Side-chain swaps in a minibinder for a nuclease A inhibitor-like protein

The target is a nuclease A inhibitor-like protein from Cytophagales, possibly a single domain of it.

Target sequence: MATDEQENLLKTLDRASDGLMFMSESDYPFESFYWDFKEELTANKVLTLANEAPDAIVKELKLDAFLKNSVAEESWYDAKETKVARQFQRLVETLKRNLQELRVFRVGGAEADVYIVGKAEFGGYAGLVTHVVQT

Starting binder: SRFLRLILRMLLRLRSDFEAFMEQIKERREAARAAAGEEGASEEDEEEDRALEEMENKVTNFLNYLIRKVKEAIKELQ

Backbone model:
């Protein structure tokens, strides 16, 4: 059963990511998730918890590397681009403030799901997932 | 417009080619270190890696910016 803490965390993540799209060849929004799992998270466990194919390729990324272009502000950006970059910066701050031991798992090949996941203070794992296309 | 969609396709291809080019450079630098038997990077190698990464980031950010602007222009004409 969902707790008030779980519901509040997911609402916080949804609000922080609202309207953001991760740009690859196609643009995809972020969706929050929670896994009621108390043990150490491994790549294979991510496949099971996410209901991915058991033989899917899993690569672990650094959060800063995955979002480095999303958070960047360049002097030639207009106001719209700067606003989005700053929302991504606040998203990263929200993730780090609310979740411990953040990890990023890229699951798939040319099309992949990318899970940003960390430990919730009250137990379990939570985070955001998006989809990327690189052909 | 056909023109804008052509530009978008060209920008996406350029980004893909640039990404492949940068990966190739990184692989060659790592292979050269391994072949020389070096463990880790020297201070000079670290400075060169940082300069390369900075250039990669700026070019990628510029291409992404152009791609977003072209996508916006296509949407406005629909």
């Amino acid at each position: 059963m969902a707790t008030d803490e779980q519901e509040n965390l997911l609402k916080t993540l949804d609000r922080a990511s609202d309207g953001l799209m991760f740009m690859s060849e196609s643009d995809y929004p972020f969706e929050s998730f929670y896994w009621d799992f108390k043990e150490e998270l491994t790549a294979n466990k991510v496949l099971t918890l996410a209901n991915e194919a058991p033989d899917a390729i899993v690569k672990e990324l650094k959060l800063d590397a995955f979002l480095k272009n999303s958070v960047a502000e360049e002097s030639w950006y207009d106001a719209k681009e700067t606003k989005v970059a700053r929302q991504f910066q606040r998203l990263v701050e929200t993730l780090k403030r609310n979740l411990q031991e953040l990890r990023v798992f890229r699951v798939g090949g040319a099309e992949a799901d990318v899970y940003i996941v960390g430990k919730a203070e009250f137990g379990g794992y939570a985070g955001l997932v998006t989809h990327v296309v690189q052909t | 417009s056909r023109f804008l969609r052509l530009i978008l396709r060209m920008l996406l291809r350029l980004r893909s080619d640039f990404e492949a080019f940068m990966e190739q450079i990184k692989e060659r630098r790592e292979a050269a270190r391994a072949a020389a038997g070096e463990e880790g990077a020297s201070e000079e190698d670290e400075e060169e890696d940082r300069a390369l990464e900075e250039m990669e980031n700026k070019v990628t950010n510029f291409l992404n910016y152009l791609i977003r602007k072209v996508k916006e222009a296509i949407k406005e004409l629909q």

Every structure and outcome here is a computer prediction, not a lab measurement.

Trial 1 is I67P, in the binder's second helix, where the isoleucine rests against the target's M23. The predicted interaction suffers badly, and the model cannot place the variant with confidence. Proline lacks a backbone NH, so it probably disrupts the helix that carries most of the interface.

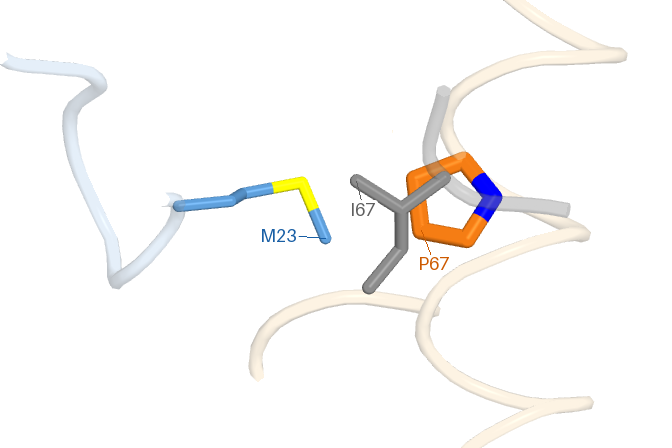
I67P near the target's M23, laid onto the earlier design's pose, with the old side chain gray, the new one orange and target residues blue. Only one of the repeated predictions is pictured each time, with dashes for its possible hydrogen bonds; the description keeps to bonds found in a majority of the models.

Trial 2 pairs E53D with N57V, both in the second helix. E53 only grazes the target's K68, while N57 hydrogen-bonds to it and leans on it. Predicted affinity about matches that of the parent sequence, the best design so far, so neither swap is kept. V57 sits against the target's K68 and N69, with a backbone hydrogen bond to N69, and the binder's N61 also gains contact with N69. Those gains may just offset the losses, which include the hydrogen bond to K68.

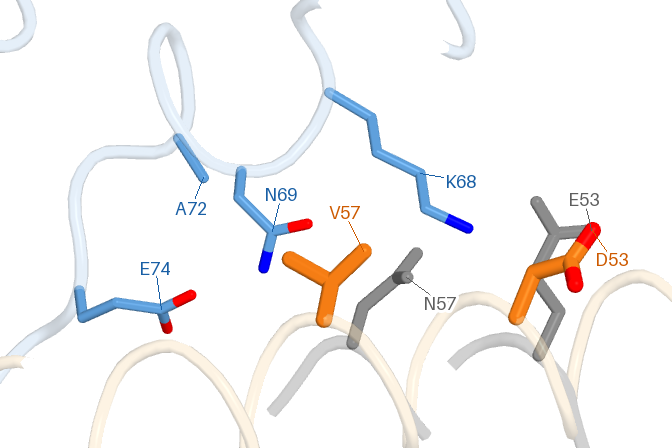
N57V and E53D with the target's K68, N69, A72 and E74.

Trial 3 combines N57V with S16R and A20R in the first helix. N57 again starts out bonded to the target's K68, S16 brushes the target's T135, and A20 has no steady contact. The modelled grip tightens, and all three swaps enter the parent sequence. V57 and N61 engage the target's N69 as in trial 2, and the binder's K58 now lies against the target's W76. The arginines may contribute, since N57V brought no gain alongside E53D, but neither makes a firm contact here.

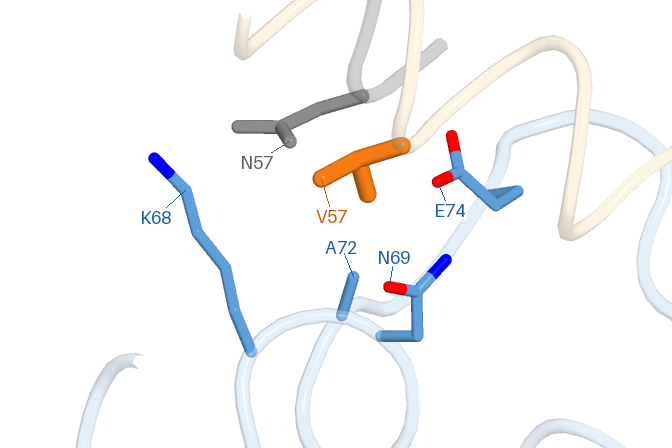
N57V with the target's K68, N69, A72 and E74.

Trial 4 makes T60Q, K69R and E72Y in the second helix. T60 skims the target's N69, K69 forms salt bridges with the target's D78 and E81, and E72 forms one with its K80. The prediction flags a loss of affinity, so the swaps are dropped. Q60 hydrogen-bonds to N69, but R69 keeps only the D78 bridge, Y72 finds no steady partner, and V57 loses its backbone bond. The lost charge pairs plausibly outweigh the new hydrogen bond.

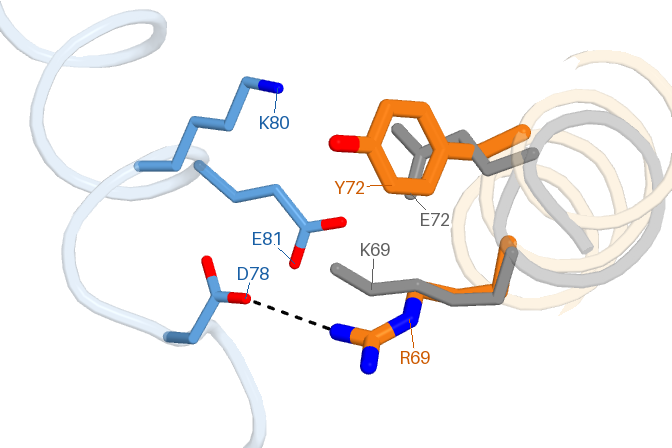
K69R and E72Y with the target's D78, K80 and E81.

Trial 5 is E53K with K69I. In the current parent sequence, E53 pairs with the target's K68, and the binder's K69 with the target's D78 and E81. The computed interaction suffers severely, leaving no reliable bound structure. One swap would set a lysine against a lysine, and the other removes the positive partner of an acidic patch. Either could be responsible.

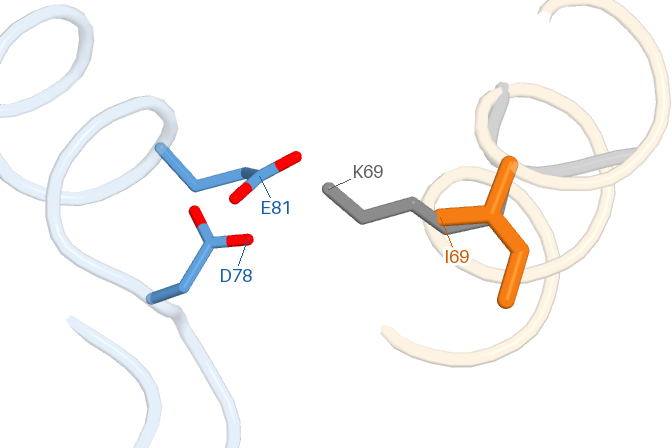
K69I near the target's D78 and E81, laid onto the earlier design's pose.

Trial 6 brings R15K, N61F and E72D. R15, in the first helix, hydrogen-bonds to the backbone of the target's S24. N61, midway along the second, bonds to the target's N69 and E74, and E72 pairs with its K80. Predicted affinity falls far below the parent sequence's, with no trustworthy pose. N61F is my main suspect, since a bulky ring cannot supply an amide's hydrogen bonds, though the other two swaps also shorten a side chain's reach.

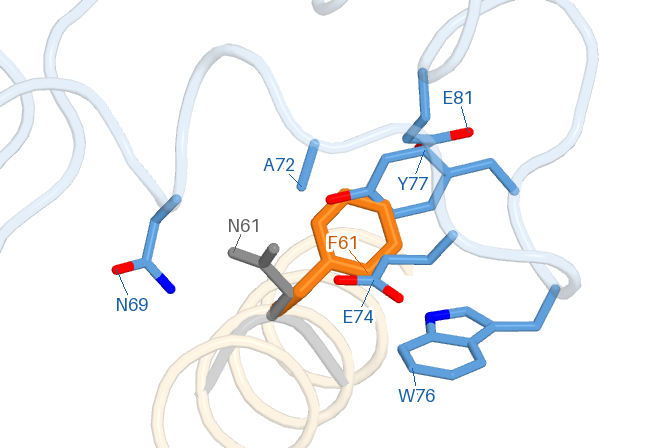
N61F near the target's N69, A72, E74, W76, Y77 and E81, laid onto the earlier design's pose.

Trial 7 makes E53P, F62Y and N64Y in the second helix. The old residues lie against the target's K68, W76 and M23, respectively. The predicted grip loosens drastically, and the binder's placement becomes uncertain. A helical proline, an added hydroxyl beside W76 and extra bulk beside M23 are all possible causes.

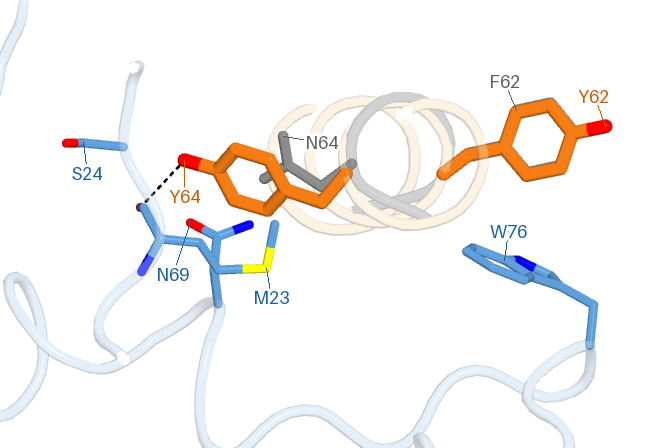
N64Y and F62Y with the target's M23, S24, N69 and W76.

Trial 8 is R15E, R16M and K58E. R15 bonds to the backbone of the target's S24, R16 lightly contacts its T135, and K58 pairs with its E74 while resting on W76. The model flags a large affinity loss and finds no convincing complex. The swaps strip positive charge from a binder facing a largely acidic surface, and E58 would be expected to repel E74.

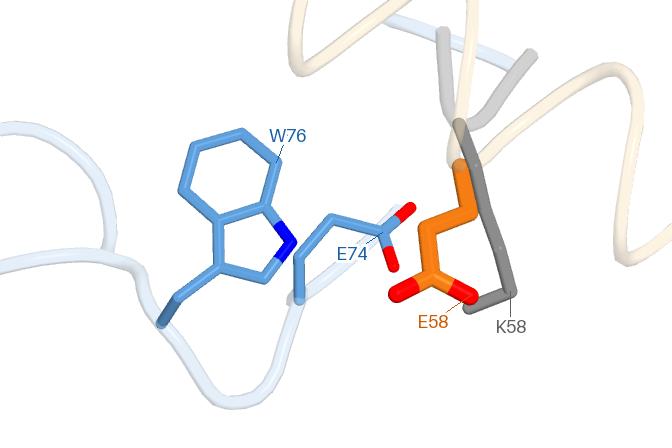
K58E with the target's E74 and W76.

Trial 9 combines V57L, F62Y and R68I. V57 sits against the target's K68 and N69, F62 against its W76, and the binder's R68 forms a salt bridge with the target's E81. The modelled interaction suffers heavily, again without a dependable pose. Isoleucine cannot replace that salt bridge, and leucine may fit less well than valine. F62Y also appeared in trial 7, but neither trial isolates it.

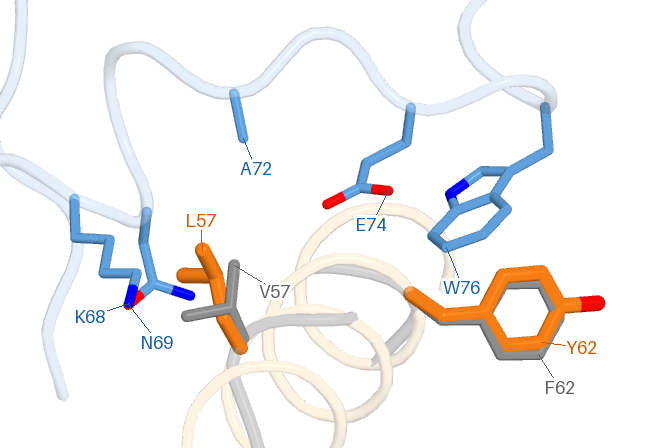
V57L and F62Y near the target's K68, N69, A72, E74 and W76, laid onto the earlier design's pose.

Trial 10 tests E53D alone, at the glutamate paired with the target's K68. Computed affinity is about level with the parent sequence, which stays as it is. D53 keeps both the contact and the salt bridge, so either acid appears to serve.

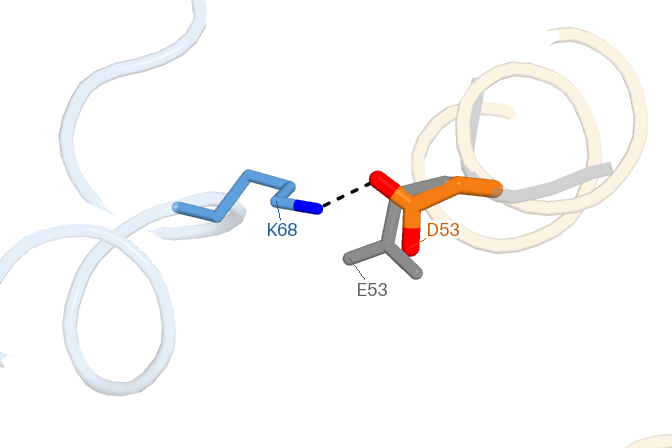
E53D with the target's K68.

Trial 11 is R33V, at a first-helix position with no steady target contact. The predicted grip neither tightens nor loosens appreciably, and the swap is not kept. V33 also stays clear of the target, which probably explains the indifference.

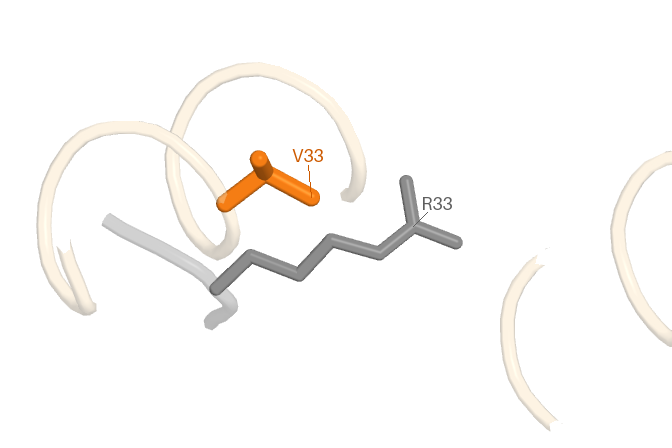
R33V, with no target residue close enough to draw.

Trial 12 pairs E23D with T60V. E23, in the first helix, has no steady contact, and T60 only grazes the target's N69. The prediction flags an affinity gain, and both swaps join the parent sequence. V60 settles against N69, while D23 still has no steady partner. Trading a hydroxyl for a methyl may improve the fit without adding bulk, but the two swaps are not tested separately.

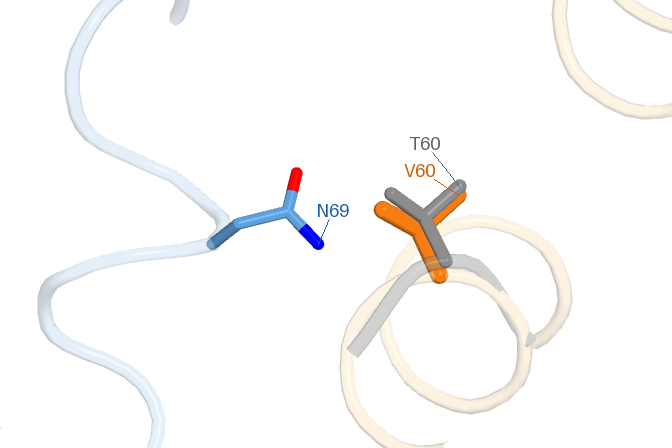
T60V with the target's N69.

Trial 13 is L14I with E53D. L14, in the first helix, makes no steady contact, and E53 forms its salt bridge with the target's K68. The predicted interaction is essentially unaffected, and neither swap carries forward. I14 stays off the interface and D53 preserves the bridge, consistent with trial 10.

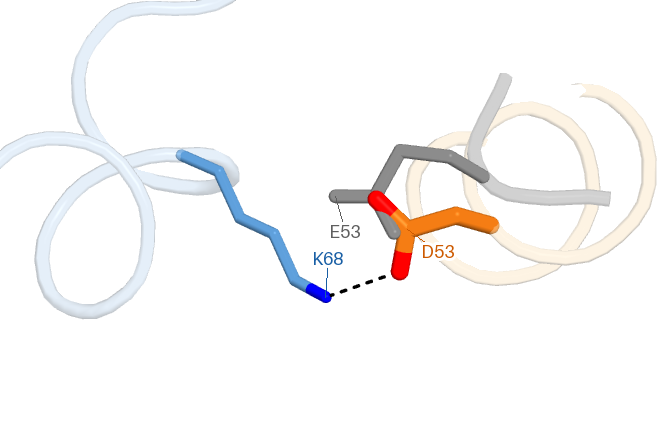
E53D with the target's K68.

Trial 14 is Y65N, replacing a second-helix ring that lies against the target's W76 and E81. Predicted affinity drops steeply from the parent sequence's. N65 has no steady contact, and the binder takes a different pose. This single swap suggests that the tyrosine's broad surface anchors the helix in a way a small amide cannot.

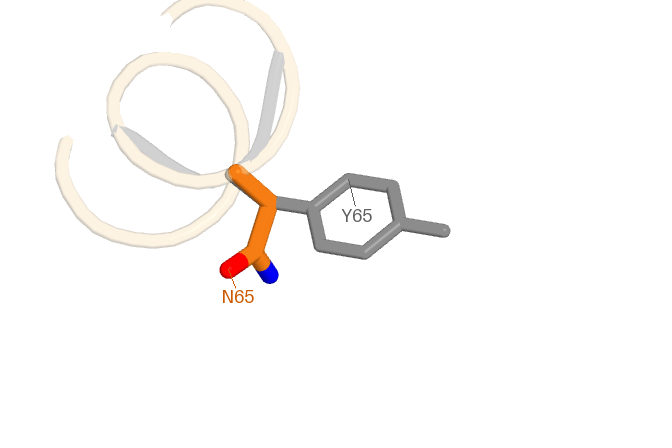
Y65N, with the old binder laid onto the new pose and no target residue close enough to draw.

Trial 15 makes R20M and F62L. R20 now hydrogen-bonds to the backbone of the target's T135, and F62 rests on its W76. The computed grip loosens greatly. M20 loses that contact, and although L62 still reaches W76, the binder's K58 loses its salt bridge to the target's E74. The missing polar links, a poorer fit for leucine than for an aromatic ring, or both could account for it.

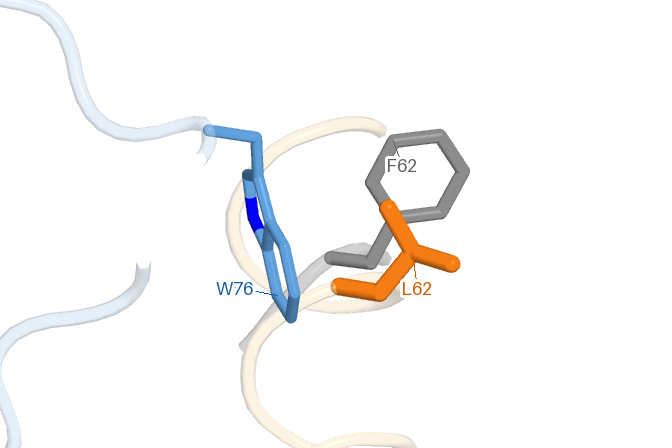
F62L with the target's W76.

Trial 16 is K69Y, at the binder lysine that bridges to the target's D78 and E81. The model flags a major affinity loss. Y69 makes no steady contact, and a new contact between the binder's R68 and the target's M23 does not compensate. The acidic patch seems to need a positive partner, which also fits the result with isoleucine in trial 5.

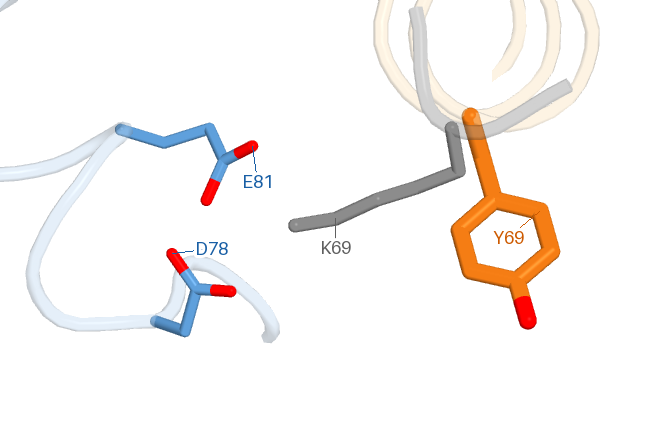
K69Y with the target's D78 and E81.

Trial 17 is R16Q, where the arginine lightly touches the target's E25 and T135. The predicted interaction suffers, so arginine stays, even though Q16 gains a hydrogen bond to the backbone of T135. The contacts alone don't explain this; attraction between the arginine and nearby acidic groups such as E25 may be worth more than that bond.

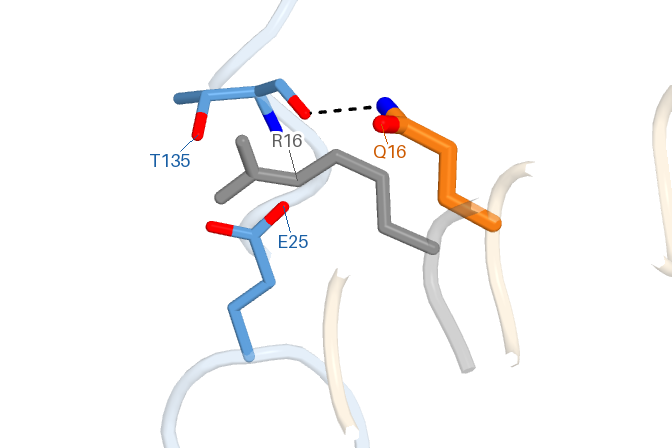
R16Q with the target's E25 and T135.

Trial 18 combines N61E, F62T and I67V. N61 hydrogen-bonds to the target's N69, E74 and Y77, F62 lies on its W76, and I67 brushes its M23. Modelled affinity ends up far below the parent sequence's. The pose changes, E61 and T62 have no steady contacts, and V67 just reaches the target's Y28. An acid beside E74 and the loss of the ring beside W76 are both plausible causes.

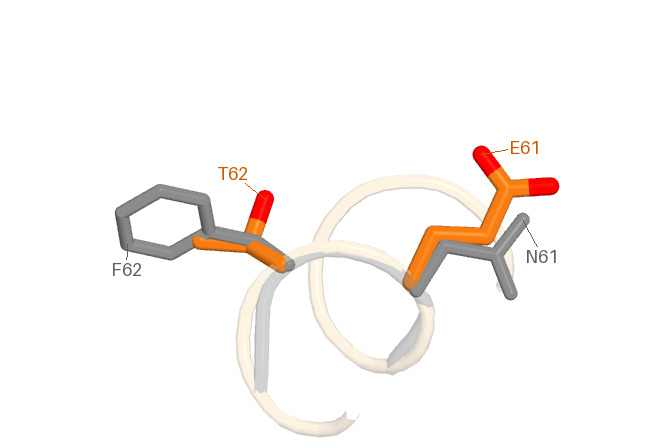
N61E and F62T, with the old binder laid onto the new pose and no target residue close enough to draw.

Trial 19 is E19I, at a first-helix glutamate with no steady target contact. The predicted grip tightens, and the swap enters the parent sequence. I19 only grazes the target's Q134, but the binder's D23 now hydrogen-bonds to that residue. Removing a negative charge may let this helix sit more comfortably against an acidic target.

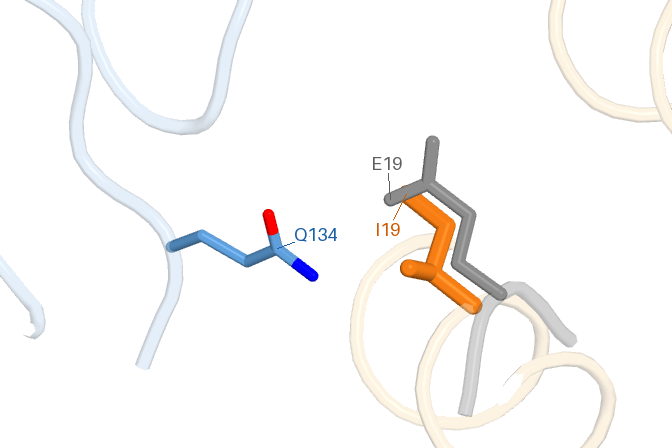
E19I with the target's Q134.

The best design overall carries S16R, E19I, A20R, E23D, N57V and T60V. It has a confidently modelled interface and is predicted to bind far better than the starting binder.

Final binder: SRFLRLILRMLLRLRRDFIRFMDQIKERREAARAAAGEEGASEEDEEEDRALEEMEVKVVNFLNYLIRKVKEAIKELQ

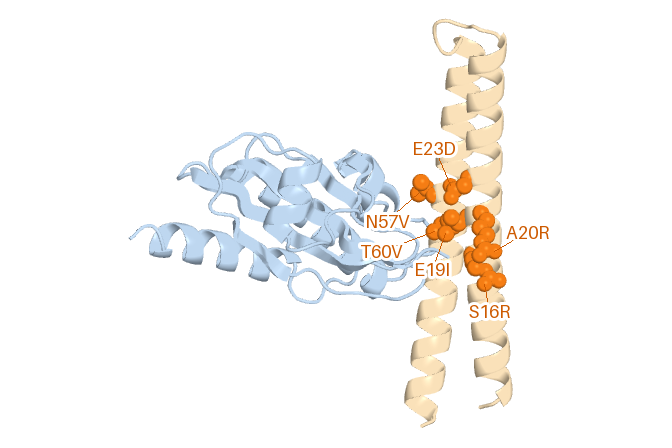
The whole final complex, with the target pale blue, the binder pale orange and side chains that differ from the start as orange spheres.

The predictions favor a binder whose second helix carries the interface, with Y65 against the target's W76 and E81, and a positive residue, here K69, facing its D78 and E81. Single swaps support both. Combined swaps give weaker support for keeping F62 on the target's W76, the N61 amide bonded to its N69 and E74, and the charge pairs from binder K58, R68 and E72 to target E74, E81 and K80. Near the target's K68 and N69, either acid serves at binder position 53, and compact valines at 57 and 60 arrived in improved designs, though always with other swaps.

On the first helix, the predictions prefer arginine to glutamine at 16 and isoleucine to glutamate at 19. The best design also has R15, R20 and D23 hydrogen-bonding to the target's S24, T135 and Q134. The predictions argue against proline in the second helix, shrinking the aromatics beside W76, and removing or reversing the positive charges that face the target's acids.